Computed effects of substitutions in a nanobody against the Conexibacter plasmid stabilization system protein

The target is a plasmid stabilization system protein from Conexibacter; the sequence shown may be one domain of it.

Target sequence: MPEIRVAAAAAEDLRELILTHELPPDTPQRVAGRLSPLRRFPKLGPALDGRWAGTRYVLGPWSWLVIVYEYDASADVVTVLTMRDARRVDAPTSS

Starting nanobody sequence: QVQLQESGGGLVQPGGSLTLSCAASGYTLSLDFVGWFRQAPGKENEGVAAIDLLGGSITYADSVKGRFTISRDNAKDTVYLRMNSLKPEDTAIYYCASFDLTSSSPDGTEYWGQGTQVTVSS

Folding the sequences together gives this model.
Amino acid sequence: MPEIRVAAAAAEDLRELILTHELPPDTPQRVAGRLSPLRRFPKLGPALDGRWAGTRYVLGPWSWLVIVYEYDASADVVTVLTMRDARRVDAPTSS
Amino acid sequence: QVQLQESGGGLVQPGGSLTLSCAASGYTLSLDFVGWFRQAPGKENEGVAAIDLLGGSITYADSVKGRFTISRDNAKDTVYLRMNSLKPEDTAIYYCASFDLTSSSPDGTEYWGQGTQVTVSS
Repeated sequence: MPEIRVAAAAAEDLRELILTHELPPDTPQRVAGRLSPLRRFPKLGPALDGRWAGTRYVLGPWSWLVIVYEYDASADVVTVLTMRDARRVDAPTSS
Repeated sequence: QVQLQESGGGLVQPGGSLTLSCAASGYTLSLDFVGWFRQAPGKENEGVAAIDLLGGSITYADSVKGRFTISRDNAKDTVYLRMNSLKPEDTAIYYCASFDLTSSSPDGTEYWGQGTQVTVSS
């Protein structure tokens, strides 16, 4: 099963979102729950394109929360790169 | 108590087709994640197909791409695995699992069915 790593930038993004959106104290645990299927299906998330090419995403505990990750098949490692509010104009899922 | 029940397994000849069903009882299936898994004799459990019910994304193991299709019935708490062009190596016990990711547990709450046997033999 792939290893799941969380980049420092993604952890900081989550802390910022918790503060700015007044999210529940158990938000980190809910996010971890949304990542757990990637240990069995690392390619579950749709591929992103454009400036995000080479990455994938899954939605967090709320459909507005986008969790961007990459999967390195040769190393069998999932790395969470950033977490973004999908409702912002610069979000990875914006067209 | 939450129960998942697989059905639709059986004996089929190579090249045949089966459709497996995964139905929940005791609660409405979460909008999180449902996966099909299989275990052949002497082998580890492997993921076959999955659907993220929240975002609608679908993935397949490379060994079944183009032959298997996962789908859901929006009116029922049922997920299907349509299996075409079956091969002897698809012989296994097939399990569905639902991962209720609304739980505050770090791993979420996993619900597993009892399994249904699929045998592909001439």

The structures were predicted, and each effect on binding was inferred from those models and the scores of their interfaces; nothing was measured. Residues are numbered sequentially along each chain.

Step 1 tested A50T/L54M, both in CDR2 of the binder. The thing to know about A50T/L54M is that it was predicted to weaken the interaction with the target. In the starting design, A50 lay against target F41 and L54 against target L59. The variant's interface was not modelled reliably enough to read its new contacts. Threonine is bulkier and more polar than alanine, which may suit the space beside F41 poorly, but the two substitutions were not separated. The starting design remained the current lead.

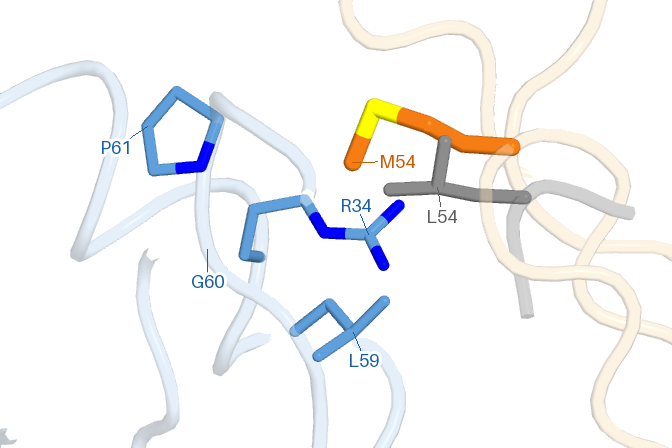
Close-up of L54M with target residues R34, L59, G60 and P61; the old side chain is gray, the new one orange and the target blue. Here and below, any dashes link polar atoms that lie close in one sampled model; the discussion ignores those that don't recur across predictions.

Step 2 tested F33M in CDR1. The binder was changed by F33M, and what followed for predicted binding was no clear net effect. F33 had contacted target P37, F41 and L44; M33 kept P37 and L44 but lost F41. Elsewhere, binder D107 formed a salt bridge with target R39. Methionine is also large and hydrophobic, which probably explains why the loss of the aromatic ring was tolerated here. The current lead was unchanged, with F33 retained.

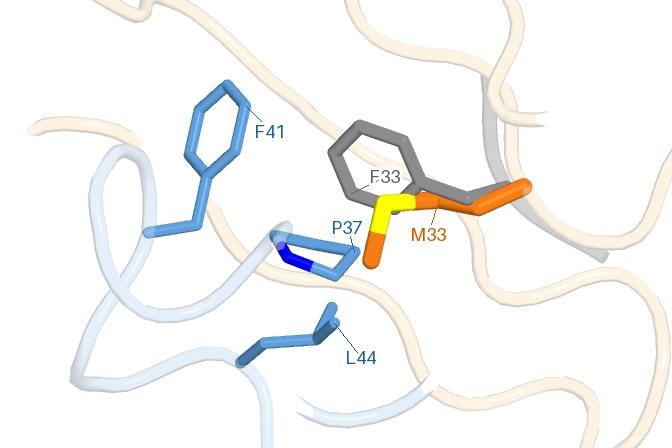
Close-up of F33M with target residues P37, F41 and L44.

Step 3 tested D32K/T59I, in CDR1 and CDR2. One would expect the D32K/T59I variant, compared with the current lead, to bind the target about as tightly. D32 had only grazed target R34, and K32 made no lasting contact. T59 had rested on target F41 and L44; I59 kept both and added K43. The interface thus changed little, in keeping with the neutral prediction, although opposing effects of the two substitutions cannot be excluded. Neither was carried forward.

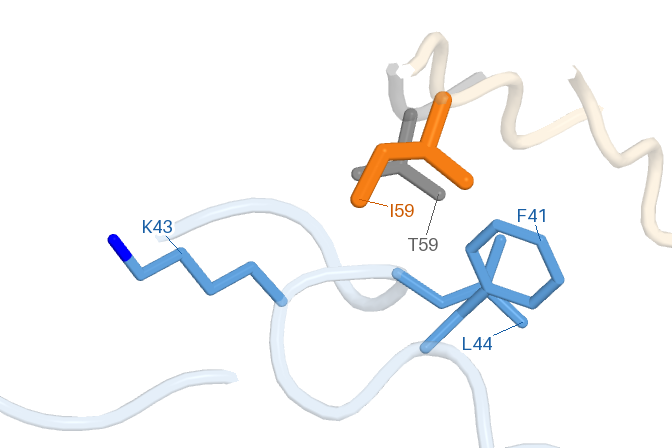
Close-up of T59I with target residues F41, K43 and L44.

Step 4 tested D52Y/S57M, both in CDR2. Variant D52Y/S57M, scored against the target, showed a predicted loss in affinity. D52 had formed a salt bridge with target R34 and also touched L44, while S57 sat against P46. No dependable contacts could be assigned to the new side chains. Tyrosine carries no negative charge with which to pair with R34, a likely part of the cost, though the contribution of S57M is unknown. The current lead stood.

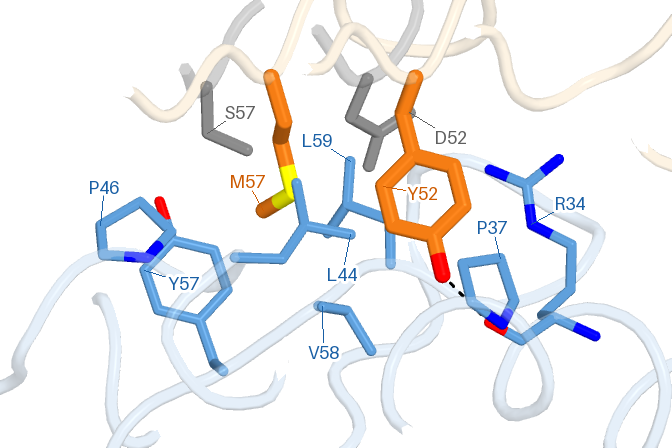
Close-up of D52Y and S57M with target residues R34, P37, L44, P46, Y57, V58 and L59.

Step 5 tested A50E alone. The grip of the A50E variant on the target was predicted to loosen. A50 had made a small hydrophobic contact with target F41; the position of E50 could not be modelled with confidence. Glutamate is larger and charged, and F41 offers no charge to offset it, so a poor fit in both size and polarity is the likely reason. As the only substitution, A50E accounts for the predicted loss. A50 was kept.

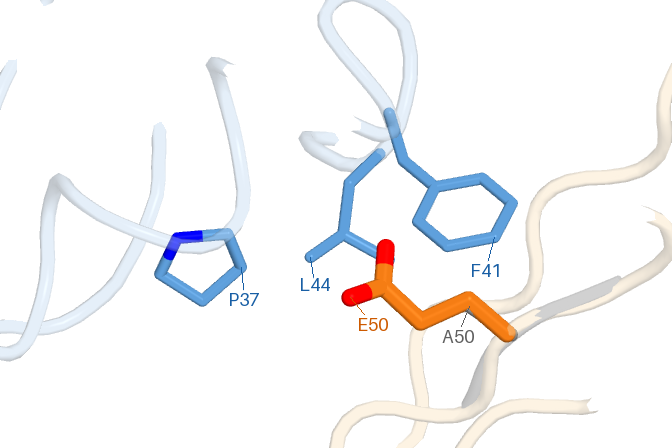
Close-up of A50E, with the variant laid onto the earlier design's pose, and target residues P37, F41 and L44.

Step 6 tested F99Y in CDR3. The thing to know about F99Y is that it was predicted to strengthen the interaction with the target by a large margin. F99 had lain against target R40, whereas Y99 contacted S36 and P37. Tyrosine retains an aromatic ring and adds a polar hydroxyl, which may suit a surface that pairs a serine with a proline. This was a single substitution, so the predicted gain belongs to it. F99Y was carried forward, and the design containing it became the current lead.

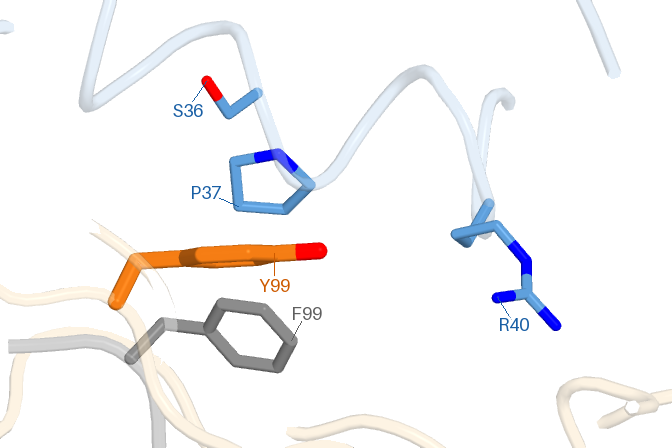
Close-up of F99Y with target residues S36, P37 and R40.

Step 7 tested L54Y in CDR2. The binder was changed by L54Y, and what followed for predicted binding was severe impairment. In the new lead, L54 rested on target R34 rather than on L59 as it had at the start. The pose of Y54 was too uncertain for contacts to be assigned. Tyrosine is bulkier than leucine and may not fit the space available. Nothing else was altered, so the predicted loss can be assigned to this position. L54 was retained.

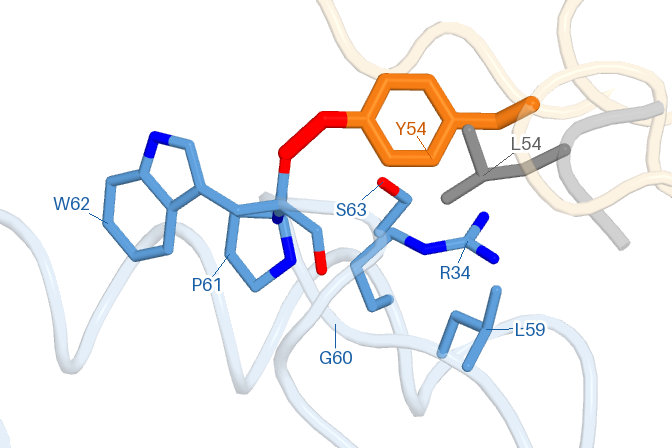
Close-up of L54Y with target residues R34, L59, G60, P61, W62 and S63.

Step 8 tested L54E/Y99S, in CDR2 and CDR3. One would expect the L54E/Y99S variant, compared with the current lead, to bind the target more weakly. L54 had lain on target R34, but E54 made only marginal contact with L59. Y99 had touched S36 and P37, and S99 held no stable contact. Serine is much smaller than tyrosine and has no ring, which probably accounts for the contacts lost at position 99. How the two substitutions shared the predicted loss is unresolved. The current lead was unchanged.

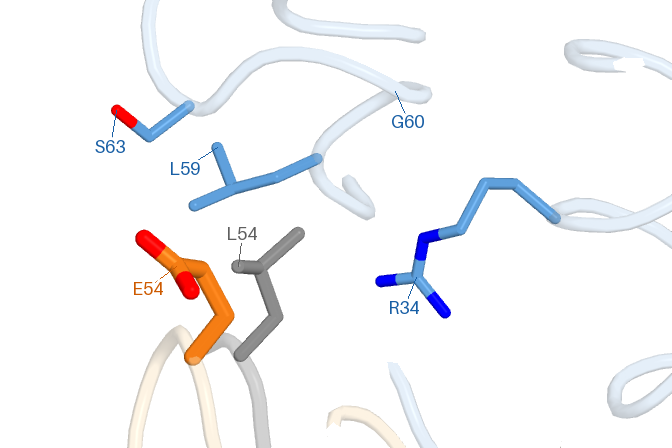
Close-up of L54E with target residues R34, L59, G60 and S63.

Step 9 tested F33M/I51L, in CDR1 and CDR2. Variant F33M/I51L, scored against the target, showed a large predicted loss in affinity. F33 had covered target P37, F41 and L44, while I51 had made no lasting contact. The new interface was not resolved confidently. F33M alone had been nearly neutral in the starting design, so the result may reflect I51L, the pairing, or the changed background that now included Y99; the contacts do not decide between them. Neither substitution was adopted.

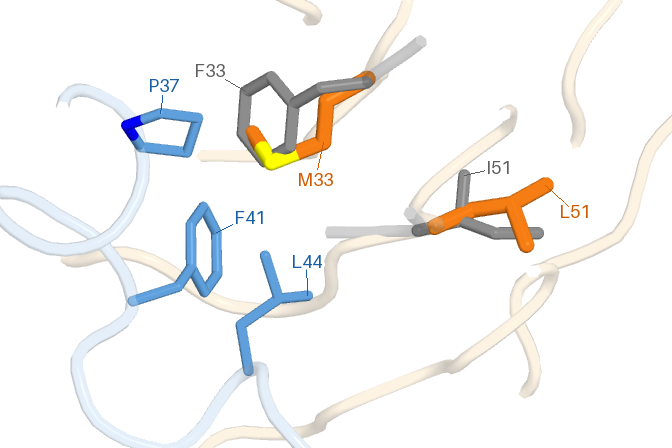
Close-up of F33M and I51L with target residues P37, F41 and L44.

Step 10 tested D52V/L54E, both in CDR2. The grip of the D52V/L54E variant on the target was predicted to loosen greatly. D52 had held its salt bridge with target R34 and touched L44, and L54 had also rested on R34. Neither replacement could be placed reliably. Valine cannot form a salt bridge, so losing the charge at position 52 is a plausible contributor, and the glutamate at position 54 evidently did not compensate for it. The separate effects remain unknown, and the current lead stood.

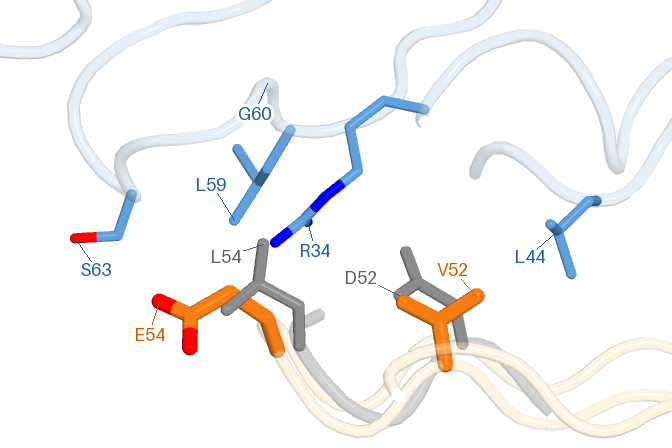
Close-up of L54E and D52V with target residues R34, L44, L59, G60 and S63.

Step 11 tested F33L/T59Y, in CDR1 and CDR2. The thing to know about F33L/T59Y is that it was predicted to weaken the interaction with the target severely. L33 kept target P37 and L44 but lost F41; Y59 kept F41 and L44 and added K43. Binder D107 and E110 gained salt bridges with R39 and R40. Against this, binder N45 lost a hydrogen bond to R40, and Y99 lost its contact with S36. The contacts, gained as well as lost, do not fully explain so large a drop. Neither substitution was kept.

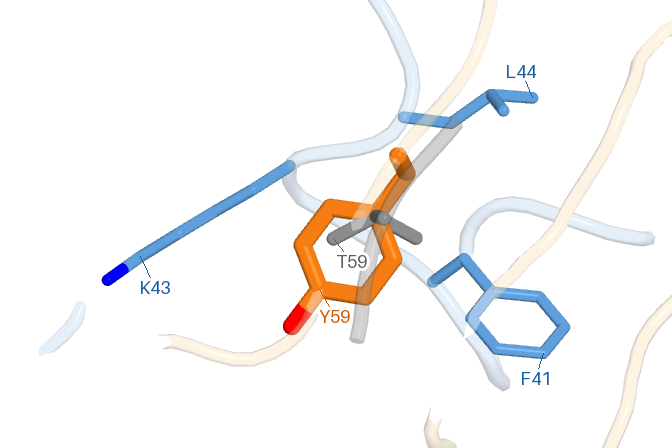
Close-up of T59Y with target residues F41, K43 and L44.

Step 12 tested I51G/L101R, in CDR2 and CDR3. The binder was changed by I51G/L101R, and what followed for predicted binding was severe impairment. I51 had made no stable contact with the target, whereas L101 had rested on G33 and R34. The variant's own contacts could not be read with confidence. Arginine at position 101 would bring a second positive charge near target R34, and repulsion is a reasonable suspicion, although I51G may also have contributed. The current lead was unchanged.

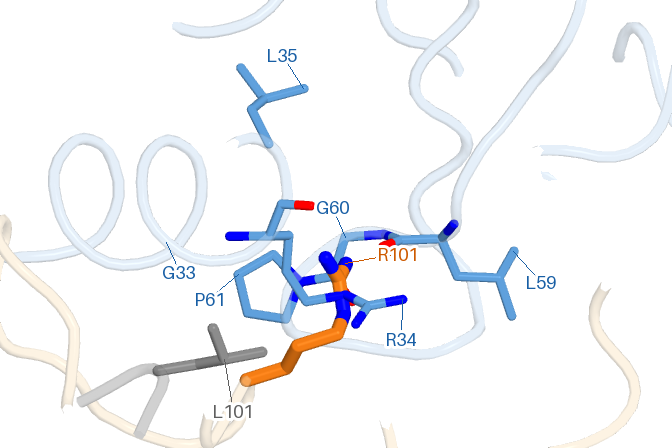
Close-up of L101R, with the variant laid onto the earlier design's pose, and target residues G33, R34, L35, L59, G60 and P61.

Step 13 tested F33E alone. One would expect the F33E variant, compared with the current lead, to bind the target far more weakly. F33 had contacted target P37, F41 and L44, a hydrophobic group; E33 could not be placed reliably against them. Glutamate is charged and lacks an aromatic ring, so it is probably a poor partner for these residues. With no other substitution present, the predicted loss is attributable to F33E. F33 was retained.

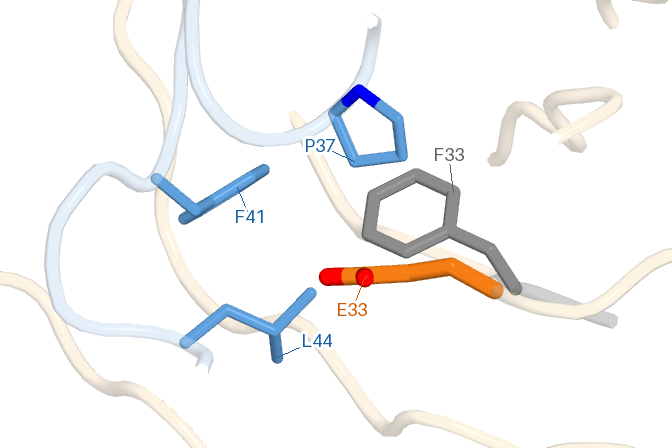
Close-up of F33E, with the variant laid onto the earlier design's pose, and target residues P37, F41 and L44.

Step 14 tested F33R/Y99W, in CDR1 and CDR3. Variant F33R/Y99W, scored against the target, showed a large predicted loss in affinity. F33 had met target P37, F41 and L44, and Y99 had met S36 and P37. Neither new side chain had a trustworthy pose. Arginine places a charge where the target is hydrophobic, a likely problem, but tryptophan's greater bulk at position 99 could also have mattered. The two effects were not separated, and the current lead stood.

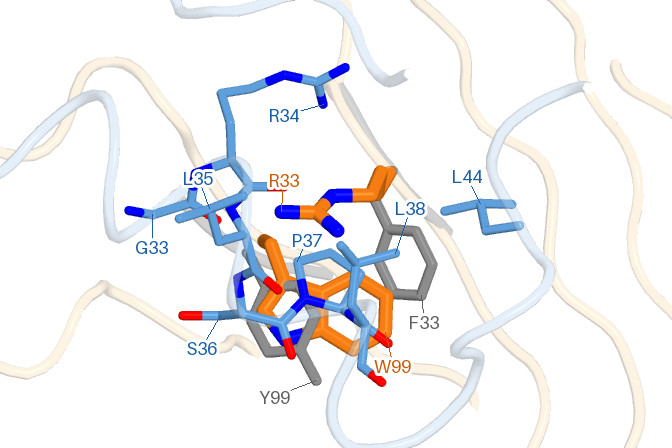
Close-up of F33R and Y99W, with the variant laid onto the earlier design's pose, and target residues G33, R34, L35, S36, P37, L38 and L44.

Step 15 tested A50F/S103L, in CDR2 and CDR3. The grip of the A50F/S103L variant on the target was predicted to loosen. F50 reached P37 and L44 as well as the F41 already touched by A50, while L103 only skimmed Q29, as S103 had skimmed D26. The binder also shifted on the target: F33 lost F41, D52 lost its contact with L44, and N45 lost its hydrogen bond to R40. The larger phenylalanine may have displaced its neighbours, offsetting its own added contacts. Neither substitution was carried forward.

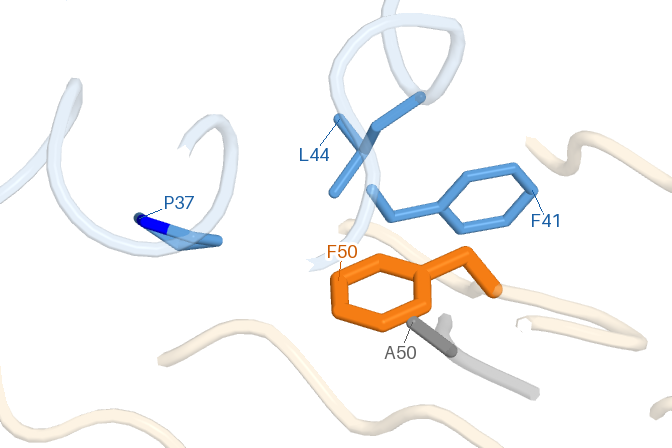
Close-up of A50F with target residues P37, F41 and L44.

Step 16 tested A50F/T59D, both in CDR2. The thing to know about A50F/T59D is that it was predicted to weaken the interaction with the target severely. A50 had touched target F41, and T59 had touched F41 and L44. No reliable contacts were modelled for the replacements. Aspartate puts a negative charge beside two hydrophobic residues, which may have been costly, but A50F was present too and the loss cannot be divided between them. A50 and T59 were kept.

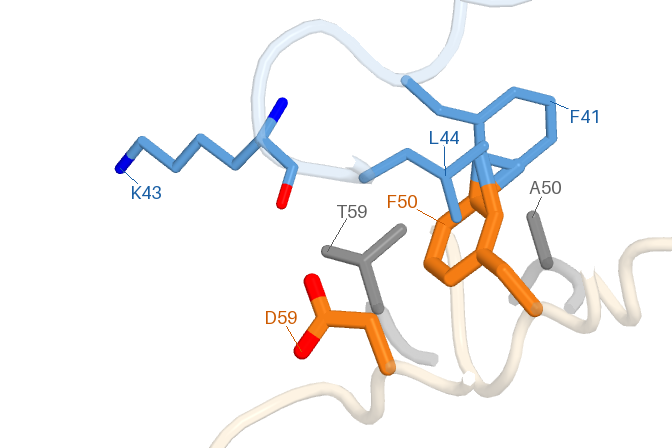
Close-up of T59D and A50F with target residues F41, K43 and L44.

Step 17 tested S57N/S103L, in CDR2 and CDR3. The binder was changed by S57N/S103L, and what followed for predicted binding was impairment. The S57 side chain had formed a hydrogen bond to the backbone of target L44 and lain against P46; N57 kept only the P46 contact. L103 settled on D26, which S103 had merely grazed. The lost hydrogen bond may explain part of the result, as asparagine is larger than serine and may sit differently. The current lead was unchanged.

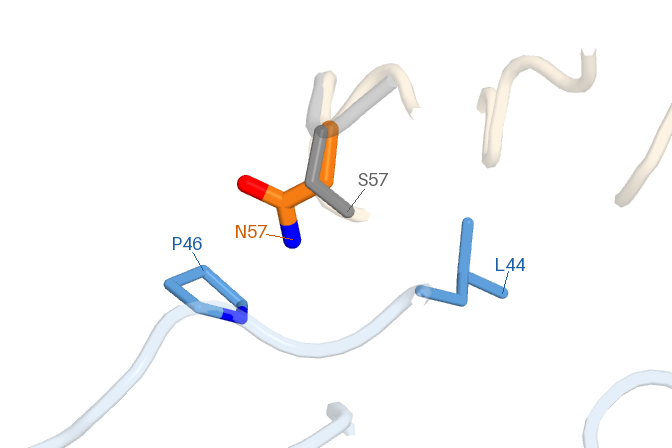
Close-up of S57N with target residues L44 and P46.

Step 18 tested L54I/D107G, in CDR2 and CDR3. One would expect the L54I/D107G variant, compared with the current lead, to bind the target more tightly. I54 kept the contact with target R34 and added L59. D107 had made no stable contact, whereas G107 formed a hydrogen bond to S36 through its backbone. Isoleucine preserves leucine's size and hydrophobicity, which probably helped it to fit. The share of each substitution is unknown. Both were carried forward in a new current lead.

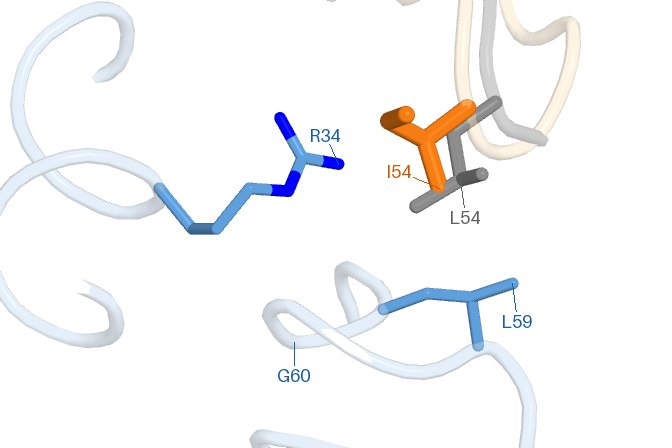
Close-up of L54I with target residues R34, L59 and G60.

Step 19 tested L101N/G108L, both in CDR3. Variant L101N/G108L, scored against the target, showed a predicted gain in affinity. L101 had rested on target G33, but N101 made no lasting contact; L108 likewise lost the faint contact that G108 had made with S36. Binder P106 newly touched Q29. That single gain hardly accounts for the improvement, and the contacts leave its cause open. Both substitutions were carried forward.

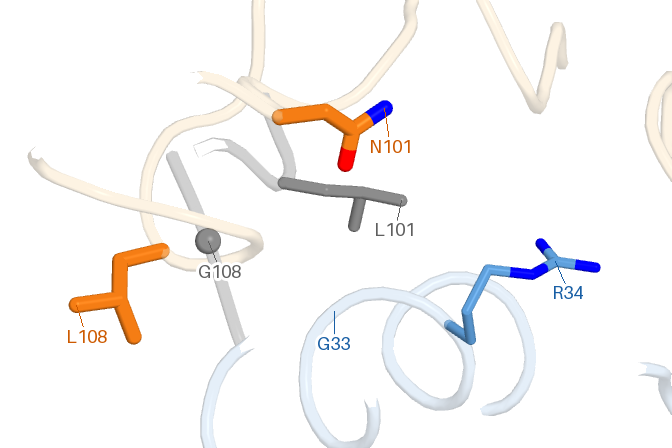
Close-up of L101N and G108L with target residues G33 and R34.

The design from step 19 was the overall best, with a large predicted improvement over the starting nanobody. It carries L54I, F99Y, L101N, D107G and G108L, and its modelled interface is of moderate confidence.

Final nanobody sequence: QVQLQESGGGLVQPGGSLTLSCAASGYTLSLDFVGWFRQAPGKENEGVAAIDLIGGSITYADSVKGRFTISRDNAKDTVYLRMNSLKPEDTAIYYCASYDNTSSSPGLTEYWGQGTQVTVSS

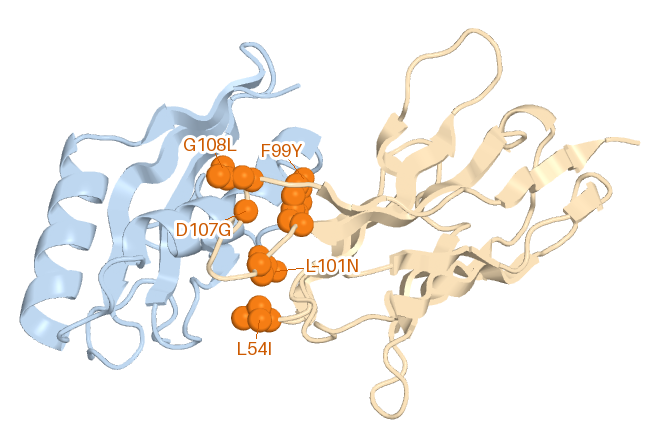
The whole final complex, with the target pale blue, the binder pale orange and the side chains that differ from the start shown as orange spheres.

What this target wants from a binder, as far as the predictions show, is a hydrophobic centre with polar contacts around it. Binder F33 serves target P37, F41 and L44. The predictions favor a large hydrophobic side chain there: methionine alone was nearly neutral in the starting design, glutamate was strongly disfavored, and arginine failed in a pair. Position 50, beside F41, favors small alanine. Glutamate alone was worse, and threonine and phenylalanine did poorly in combinations.

At position 52, an acidic side chain suits R34; both uncharged replacements accompanied losses, though never alone. Position 54 favors a compact aliphatic side chain near R34 and L59. Tyrosine there was strongly disfavored, and isoleucine was part of an improved pair. Serine at position 57 can bond to the backbone of L44, and its replacements fared worse only in pairs. Threonine at position 59 is a sound default: isoleucine appeared in a neutral pair, tyrosine and aspartate in poor ones.

Position 99 gives the clearest positive lesson, with tyrosine strongly preferred over phenylalanine beside S36 and P37. Elsewhere in CDR3, glycine at 107 and the asparagine and leucine at 101 and 108 came with gains, but their individual worth is untested. The predictions advise against charge facing the P37, F41 and L44 patch, against added bulk at positions 50 and 54, and against giving up the acidic partner of R34. More contacts alone did not ensure a better prediction.